# Substitutions in a minibinder against a UspA domain-containing protein

The target is a UspA domain-containing protein.

Target sequence: MTFPTRILYATDGSPSAALARARTVDLVRHTDAEVHVVHVALVSPWTNPTPLSPGQRERLQLEARPVLDAGAGALEAEGVTVTGTYLRTGRATDEILRLRDEIDADLIVIGSRGQNAFVRVLLGNDAEGVVRHAPCAVLVVRNEGETR

Starting binder sequence: MKKPFVLVKNVGAQAQNKEQAKILAKPLSKIFKEETGKKPVVKIVTPEEAEELLRAFLAGEDLDKFGEEIEN

Folding the sequences together gives this model.
């Protein structure tokens, strides 16, 4: 199988990320692709206007770890072997693209944006940045209810 | 600019070439049929068409006019 061989699935715990996870399961059932899971704990000038102290960063990562673990665990519950998990801090677009380069993923799977109280997760313009800048294929899953 | 875009309802994928697009389109078409009960229309579009579809898709706009309608 020449494509996909290494899938990077980004989760933020949002409904669109859960839909994207379901599509990752479907793809793996038709391929032998490795699955890598990333969660980016968001830090940006819009939400964190000052640099985080080492203590603040540690706390952010501790609070974010369950999101990563839940995403990987849900994949494993569907019979998908998760080859790697990654917790990152920063801008979602930047960190997803950086990790894609590190692991040489040939497919990125993401949700289009977060909803409601989880606004600190992947946003729509972050998905746009990934699609426009990734040197690999990108699959984006949008919530059906967002337009109505 | 040169990358094909696969669009099936609420799922969009930008592939690096036609072969990747076809590989992605197959499971997406199956998922669409399972979720809606309707026959999907998968469109592999030119790069120019894909830009318009990508913008509308990411903006959360209704995609019925870009892809197959799920209601008659």
């Amino acid at each position: 199988m020449t494509f996909p061989t290494r899938i990077l699935y980004a989760t933020d715990g949002s409904p669109s990320a859960a839909l994207a996870r379901a599509r990752t399961v479907d793809l793996v059932r038709h391929t032998d692709a490795e699955v890598h899971v990333v969660h980016v704990a968001l830090v940006s000038p819009w939400t964190n206007p000052t640099p985080l102290s080492p203590g603040q960063r540690e706390r952010l990562q501790l609070e974010a770890r369950p999101v990563l673990d839940a995403g990987a665990g849900a994949l494993e519950a569907e019979g998908v072997t998760v080859t790697g998990t990654y917790l990152r801090t920063g801008r979602a677009t930047d960190e997803i693209l950086r990790l894609r380069d590190e692991i040489d993923a040939d497919l990125i799977v993401i949700g289009s944006r977060g909803q409601n109280a989880f606004v600190r997760v992947l946003l729509g313009n972050d998905a746009e940045g990934v699609v426009r800048h990734a040197p690999c294929a990108v699959l984006v899953v949008r919530n059906e209810g967002e337009t109505r | 600019m040169k990358k094909p875009f696969v669009l099936v309802k609420n799922v969009g994928a930008q592939a690096q070439n036609k072969e990747q697009a076809k590989i992605l389109a197959k499971p997406l078409s199956k998922i669409f049929k399972e979720e809606t009960g309707k026959k999907p229309v998968v469109k592999i579009v030119t790069p120019e068409e894909a830009e318009e579809l990508l913008r509308a898709f990411l903006a959360g706009e209704d995609l019925d006019k870009f892809g197959e309608e799920i209601e008659n």

All structures and binding effects described here are predicted by computation, not measured.

## The first helix and the region around the pairing strand

What does p.Glu35Trp do in the binder's first helix? Predicted affinity is much lower than for the starting design, which stays the parent, the design on which each trial builds. Neither side chain holds a steady target contact here, so the contacts do not explain the loss.

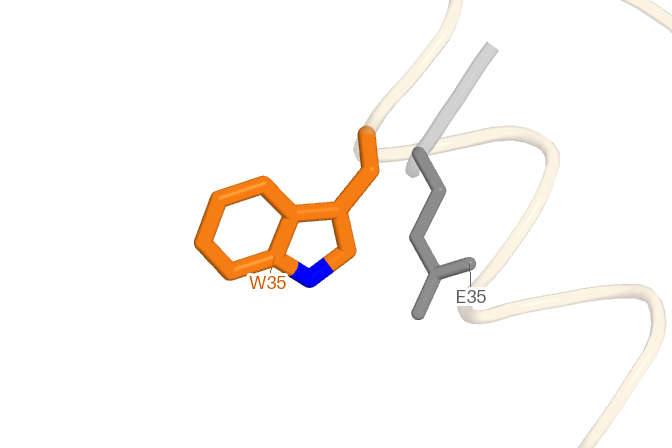
The p.Glu35Trp site, with the old binder overlaid on the new pose, the old side chain gray and the new one orange; target residues, blue in other close-ups, are too distant to draw. Dashes in these pictures mark polar contacts in a single prediction; only those that persist from model to model count as bonds in the text.

How does p.Lys9Arg fare in a binder loop? Predicted affinity is essentially unchanged, and the parent keeps Lys9. Both residues form a salt bridge with target Glu144, which suggests that either positive group serves.

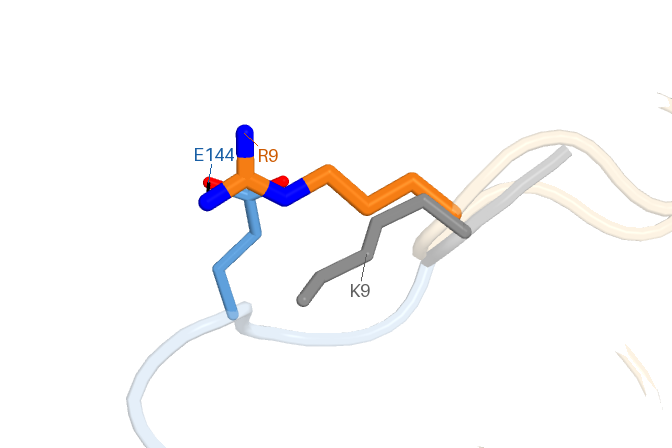
The p.Lys9Arg site with target Glu144.

What happens next door with p.Asn10Arg? The calculation strongly disfavors it. Binder Asn10 rests against target Arg142 and Glu144, hydrogen bonding to the Arg142 backbone through both its backbone and its side chain. Arginine loses the side-chain bond and gains a salt bridge to Glu144, apparently a poor trade for a well-placed amide.

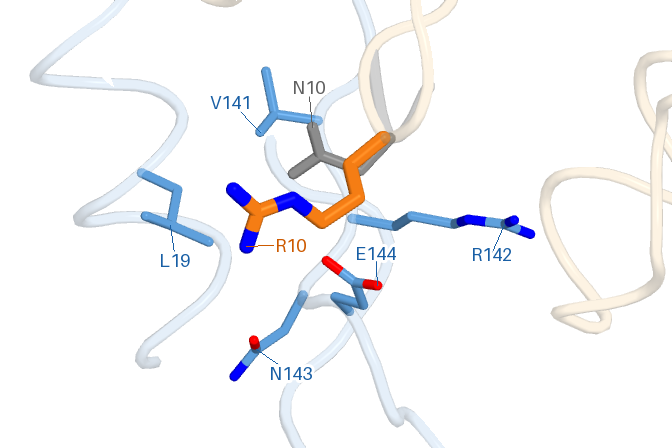
The p.Asn10Arg site with target Leu19 and Val141 through Glu144.

What comes of pairing p.Ala15Ser with p.Leu28Ile? Predicted affinity falls sharply. Binder loop residue 15 only grazes target Ala137 in either form, while helix residue 28 goes from brushing target Arg23 and Leu139 to resting against Arg23. Beta-branched isoleucine may suit the helix less well, but the effects of the two substitutions cannot be separated.

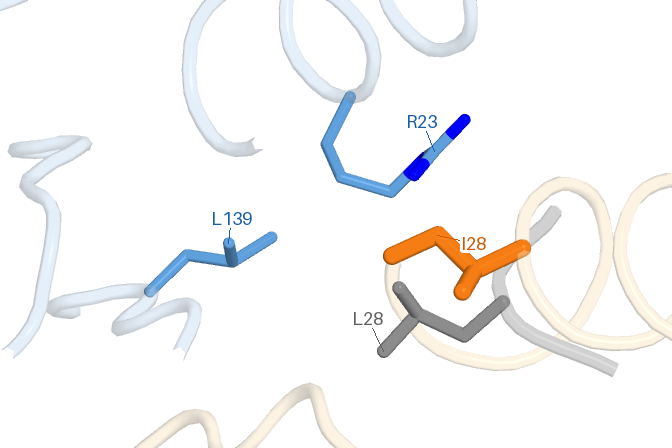
The p.Leu28Ile site with target Arg23 and Leu139.

How does the binder strand that pairs with the target respond to p.Val11Pro? The substitution is heavily disfavored by the calculation. Valine nestles against target Arg23, Leu139 and Val141, whereas the proline variant cannot be placed reliably. Proline restricts the backbone and lacks an amide hydrogen, so it probably disrupts the strand.

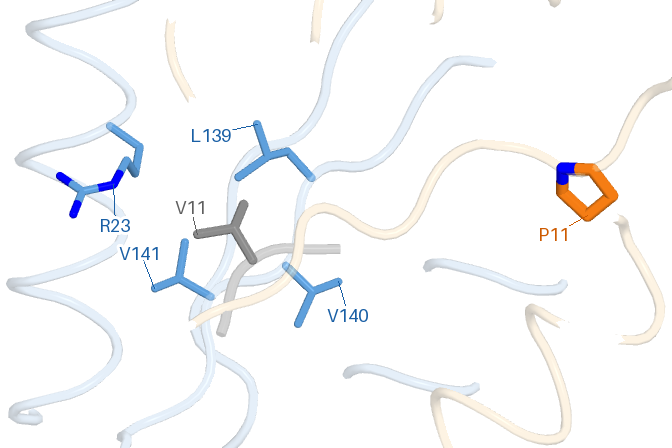
The p.Val11Pro variant overlaid on the parent's pose, with target Arg23, Leu139, Val140 and Val141.

Back in the loop, what does p.Asn10Ser do? Predicted affinity is lower. Serine keeps the backbone pairing with target Arg142 but loses the side-chain hydrogen bond and packing there, perhaps because it is too short. A salt bridge appearing between binder Arg55 and target Glu128 does not seem to compensate.

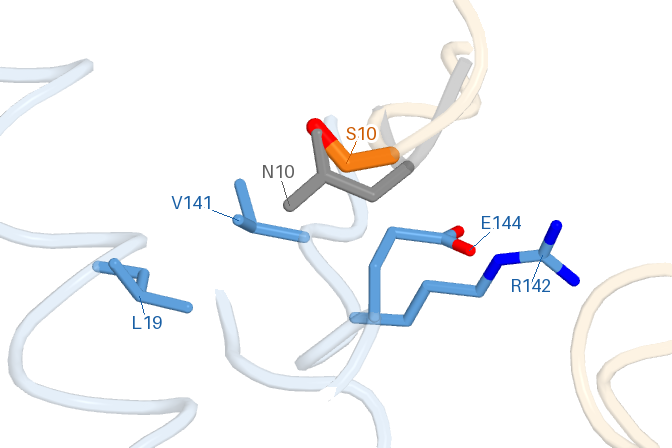
The p.Asn10Ser site with target Leu19, Val141, Arg142 and Glu144.

And what about p.Asn10Val? Predicted affinity is far lower, and no trustworthy bound arrangement emerges. Valine's side chain cannot hydrogen bond, so all three replacements fit the inference that the bond from asparagine's amide to target Arg142 matters.

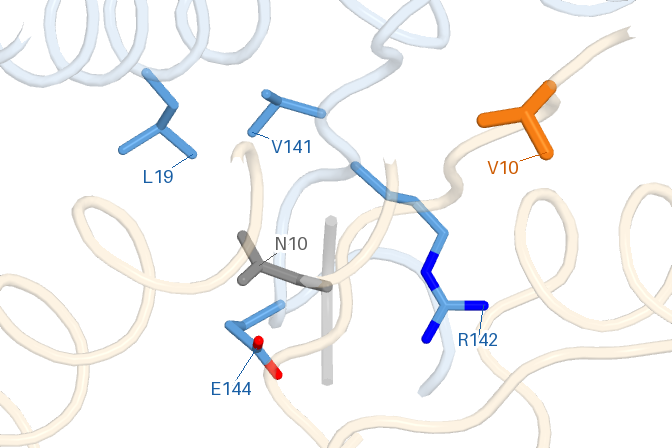
The p.Asn10Val variant overlaid on the parent's pose, with target Leu19, Val141, Arg142 and Glu144.

What follows from p.Lys9Asn? The calculation disfavors it. The salt bridge to target Glu144 disappears, and the shorter, neutral asparagine only skims target Arg142. Taken with the arginine result, this suggests that reach and positive charge are useful here.

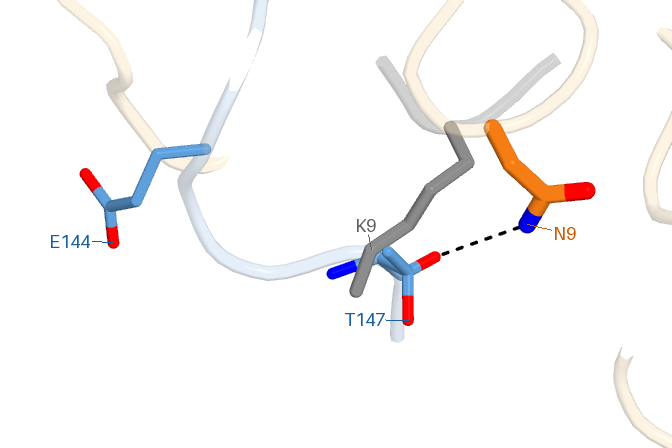
The p.Lys9Asn site with target Glu144 and Thr147.

At the strand's other end, how does p.Ala15Tyr fare? Predicted affinity drops steeply. Alanine has only marginal contact with target Ala137, and the tyrosine variant has no dependable placement. The ring may be too bulky for this loop, though the contacts cannot confirm that.

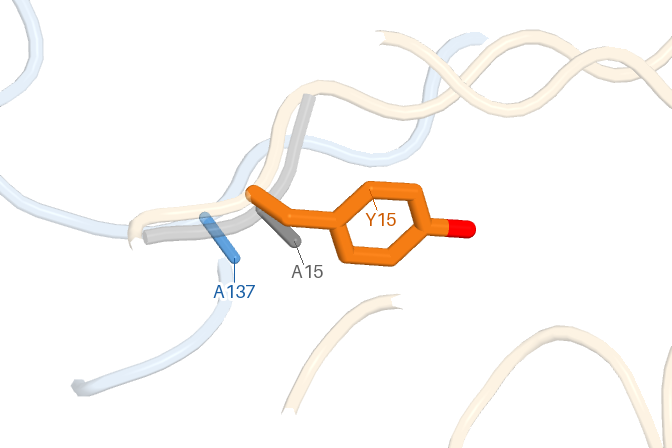
The p.Ala15Tyr site with target Ala137.

## The second helix and the binder's strands

What does p.Ala59Ser do in the binder's second helix? Predicted affinity is higher, and this variant becomes the parent. Alanine's backbone hydrogen bond to target Arg113 is lost, and serine has no lasting target contact. Elsewhere, binder Arg55 gains a salt bridge to target Glu128, while binder Phe57 leaves target Val140. The benefit may be indirect, but the same bridge appears with the disfavored p.Asn10Ser.

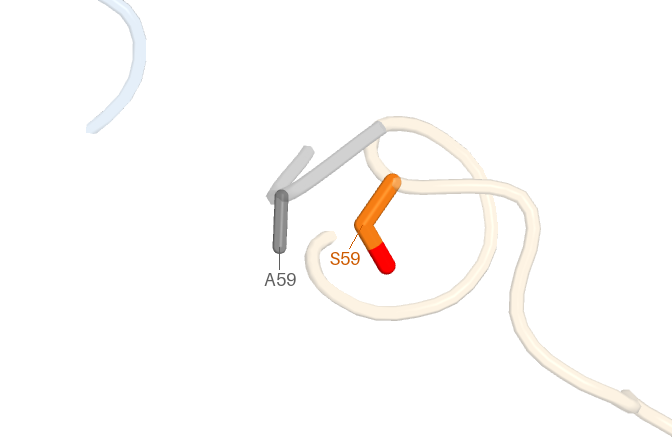
The p.Ala59Ser site, with the old binder overlaid on the new pose and no target residue near enough to draw.

How does the first strand take p.Phe5Met? It is disfavored by the calculation. Phenylalanine just reaches target Val131, and methionine makes no steady contact. So little interface is lost that the ring may matter more to the binder's own fold.

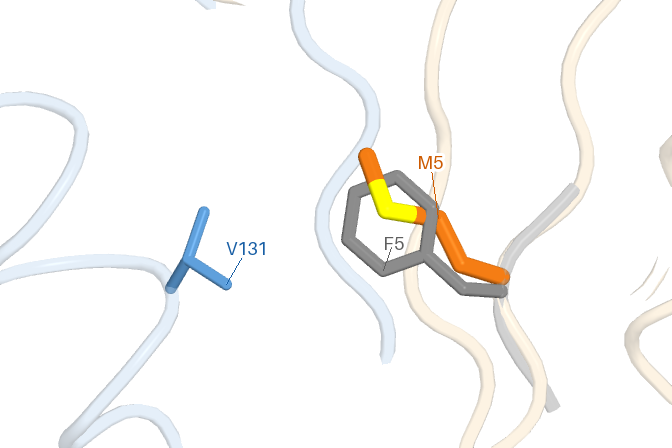
The p.Phe5Met site with target Val131.

What do p.Lys9Trp and p.Gln14Trp do together? They lower predicted affinity. Binder Trp9 trades the salt bridge with target Glu144 for a hydrogen bond. Binder Trp14 still pairs with target Val138 and touches target Val131, but loses glutamine's hydrogen bond to the Val131 backbone. Binder Met1 and Lys3 gain contacts around Val131, while binder Arg55 loses its salt bridge. Either substitution could be responsible.

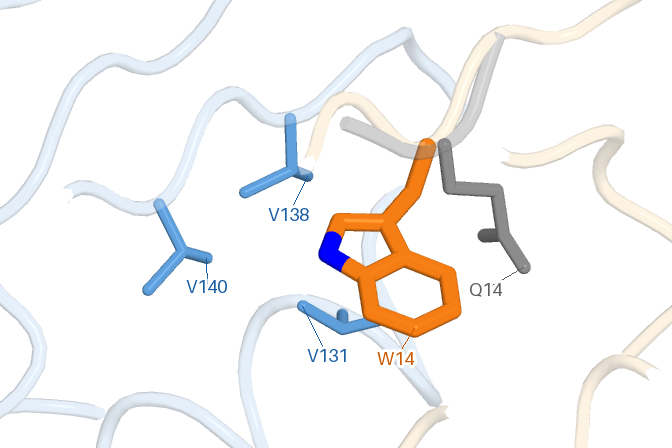
The p.Gln14Trp site with target Val131, Val138 and Val140.

## The helical faces and the binder's amino terminus

What happens with p.Pro27Leu in the first helix? The calculation favors it, making this the new parent. Proline lies against target His30, whereas binder Leu27 meets target Leu27 and Thr31. Binder Ile31 also reaches target Leu27, and target His30 gains packing from binder Lys30 and a hydrogen bond from binder Glu34. Binder Leu54 loses contact with target Glu128. Leucine plausibly supplies both a more regular helix and a better match to this partly nonpolar patch.

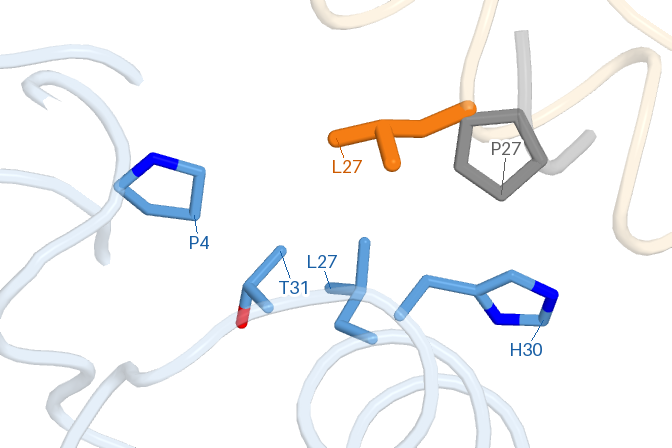
The p.Pro27Leu site with target Pro4, Leu27, His30 and Thr31.

What results from p.Lys3Tyr combined with p.Ser59Ala, which restores the starting alanine? Predicted affinity is higher, and both substitutions pass into the parent. Binder Lys3 grazes target Ala134, while Tyr3 and both forms of residue 59 lack steady contacts. Binder Gln16 gains packing against target Pro135, and binder Gln14 loses its hydrogen bond to target Val131. Binder Arg55 also no longer sits near target Arg132, which may relieve repulsion, but neither substitution can take the credit alone.

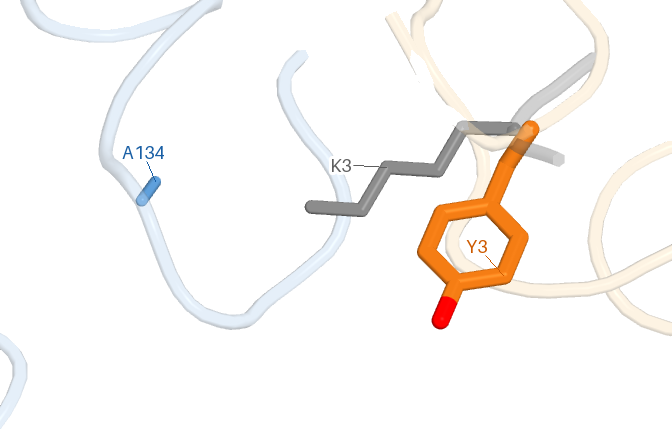
The p.Lys3Tyr site with target Ala134.

How do p.Ala13Leu and p.Leu27Asp fare as a pair? The calculation disfavors them. On the binder strand, alanine's packing against target Leu139 gives way to glancing contacts. Binder Asp27 scarcely reaches target Leu27 and Thr31, and binder Glu34 loses its bond to target His30, although binder Leu24 and Ile31 gain some packing. Poor fit at position 13 and charge beside a nonpolar surface are both plausible causes.

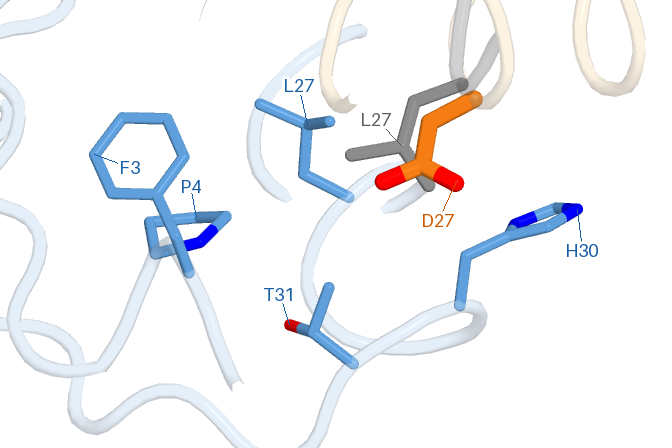
The p.Leu27Asp site with target Phe3, Pro4, Leu27, His30 and Thr31.

What is the effect of p.Ile23Tyr with p.Phe57Val? Predicted affinity is lower than the parent's. Binder Tyr23 stays against target Phe3 and adds a hydrogen bond to its backbone. Binder Val57 meets target Leu122 and Leu123, giving up phenylalanine's packing with target Val140 and Arg142 and its backbone bond to Arg142. Other contacts rearrange too, with binder Ala13 leaving target Leu139. Losing the ring at position 57 may be the cost, but this trial does not isolate it.

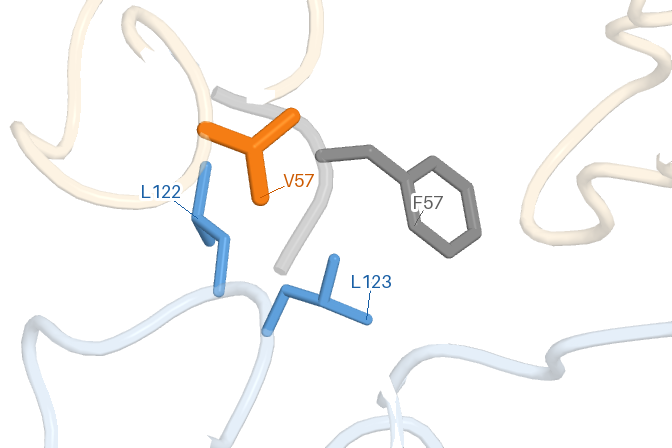
The p.Phe57Val site, with the old binder overlaid on the new pose, beside target Leu122 and Leu123.

What does p.Gln20Ile do in the first helix? Predicted affinity is much lower, so the parent stands. Both side chains lie against target Phe3, but the binder shifts. Its Ile31 gains contact with target His30, while its Asn10 loses its hydrogen bonds and packing with target Arg142. That distant loss may explain the drop.

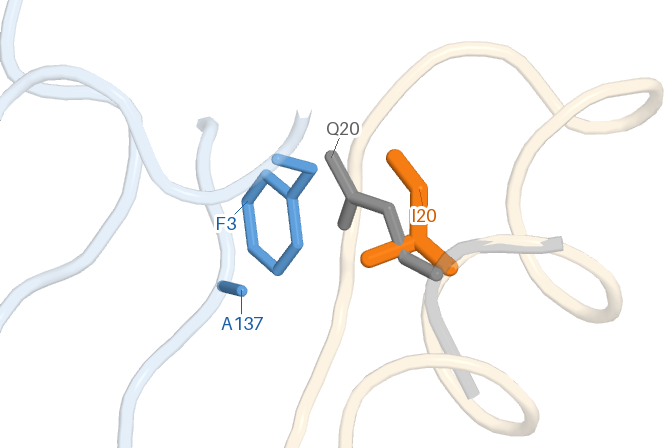
The p.Gln20Ile site with target Phe3 and Ala137.

## The whole interface

The best design overall carries p.Lys3Tyr and p.Pro27Leu, with position 59 back at alanine. Its predicted affinity is much higher than the starting design's, and its interface is modelled with confidence.

Final binder sequence: MKYPFVLVKNVGAQAQNKEQAKILAKLLSKIFKEETGKKPVVKIVTPEEAEELLRAFLAGEDLDKFGEEIEN

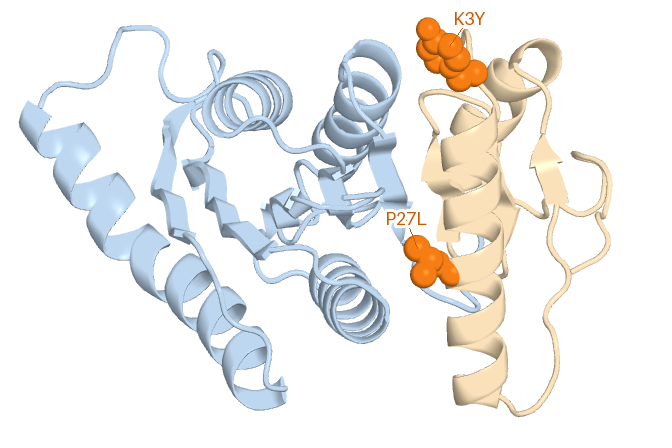
The final complex, with the target pale blue, the binder pale orange and side chains that differ from the start shown as orange spheres.

The predictions favor a binder that pairs its backbone with the target's, joining binder Asn10, Gly12 and Gln14 to target Arg142, Val140 and Val138, respectively. Asparagine is preferred at binder position 10, valine at 11 and alanine at 15. Lysine or arginine suits position 9 in the starting design, although its salt bridge is not among the final contacts.

On the binder's first helix, the calculation favors leucine at 27, facing target Leu27 and Thr31, and glutamine at 20, beside target Phe3. It also prefers glutamate at 35, which forms a salt bridge with target Arg23 in the final model. Elsewhere it favors keeping binder Phe5, while support for binder Ala13 and the aromatic Phe57 comes only from paired substitutions.

The predictions argue against proline in the pairing strand or at position 27, a large ring at 15 or 35 and, less certainly, negative charge at 27. They consistently disfavor changes that loosen binder Asn10 from target Arg142, even when the substitution lies elsewhere.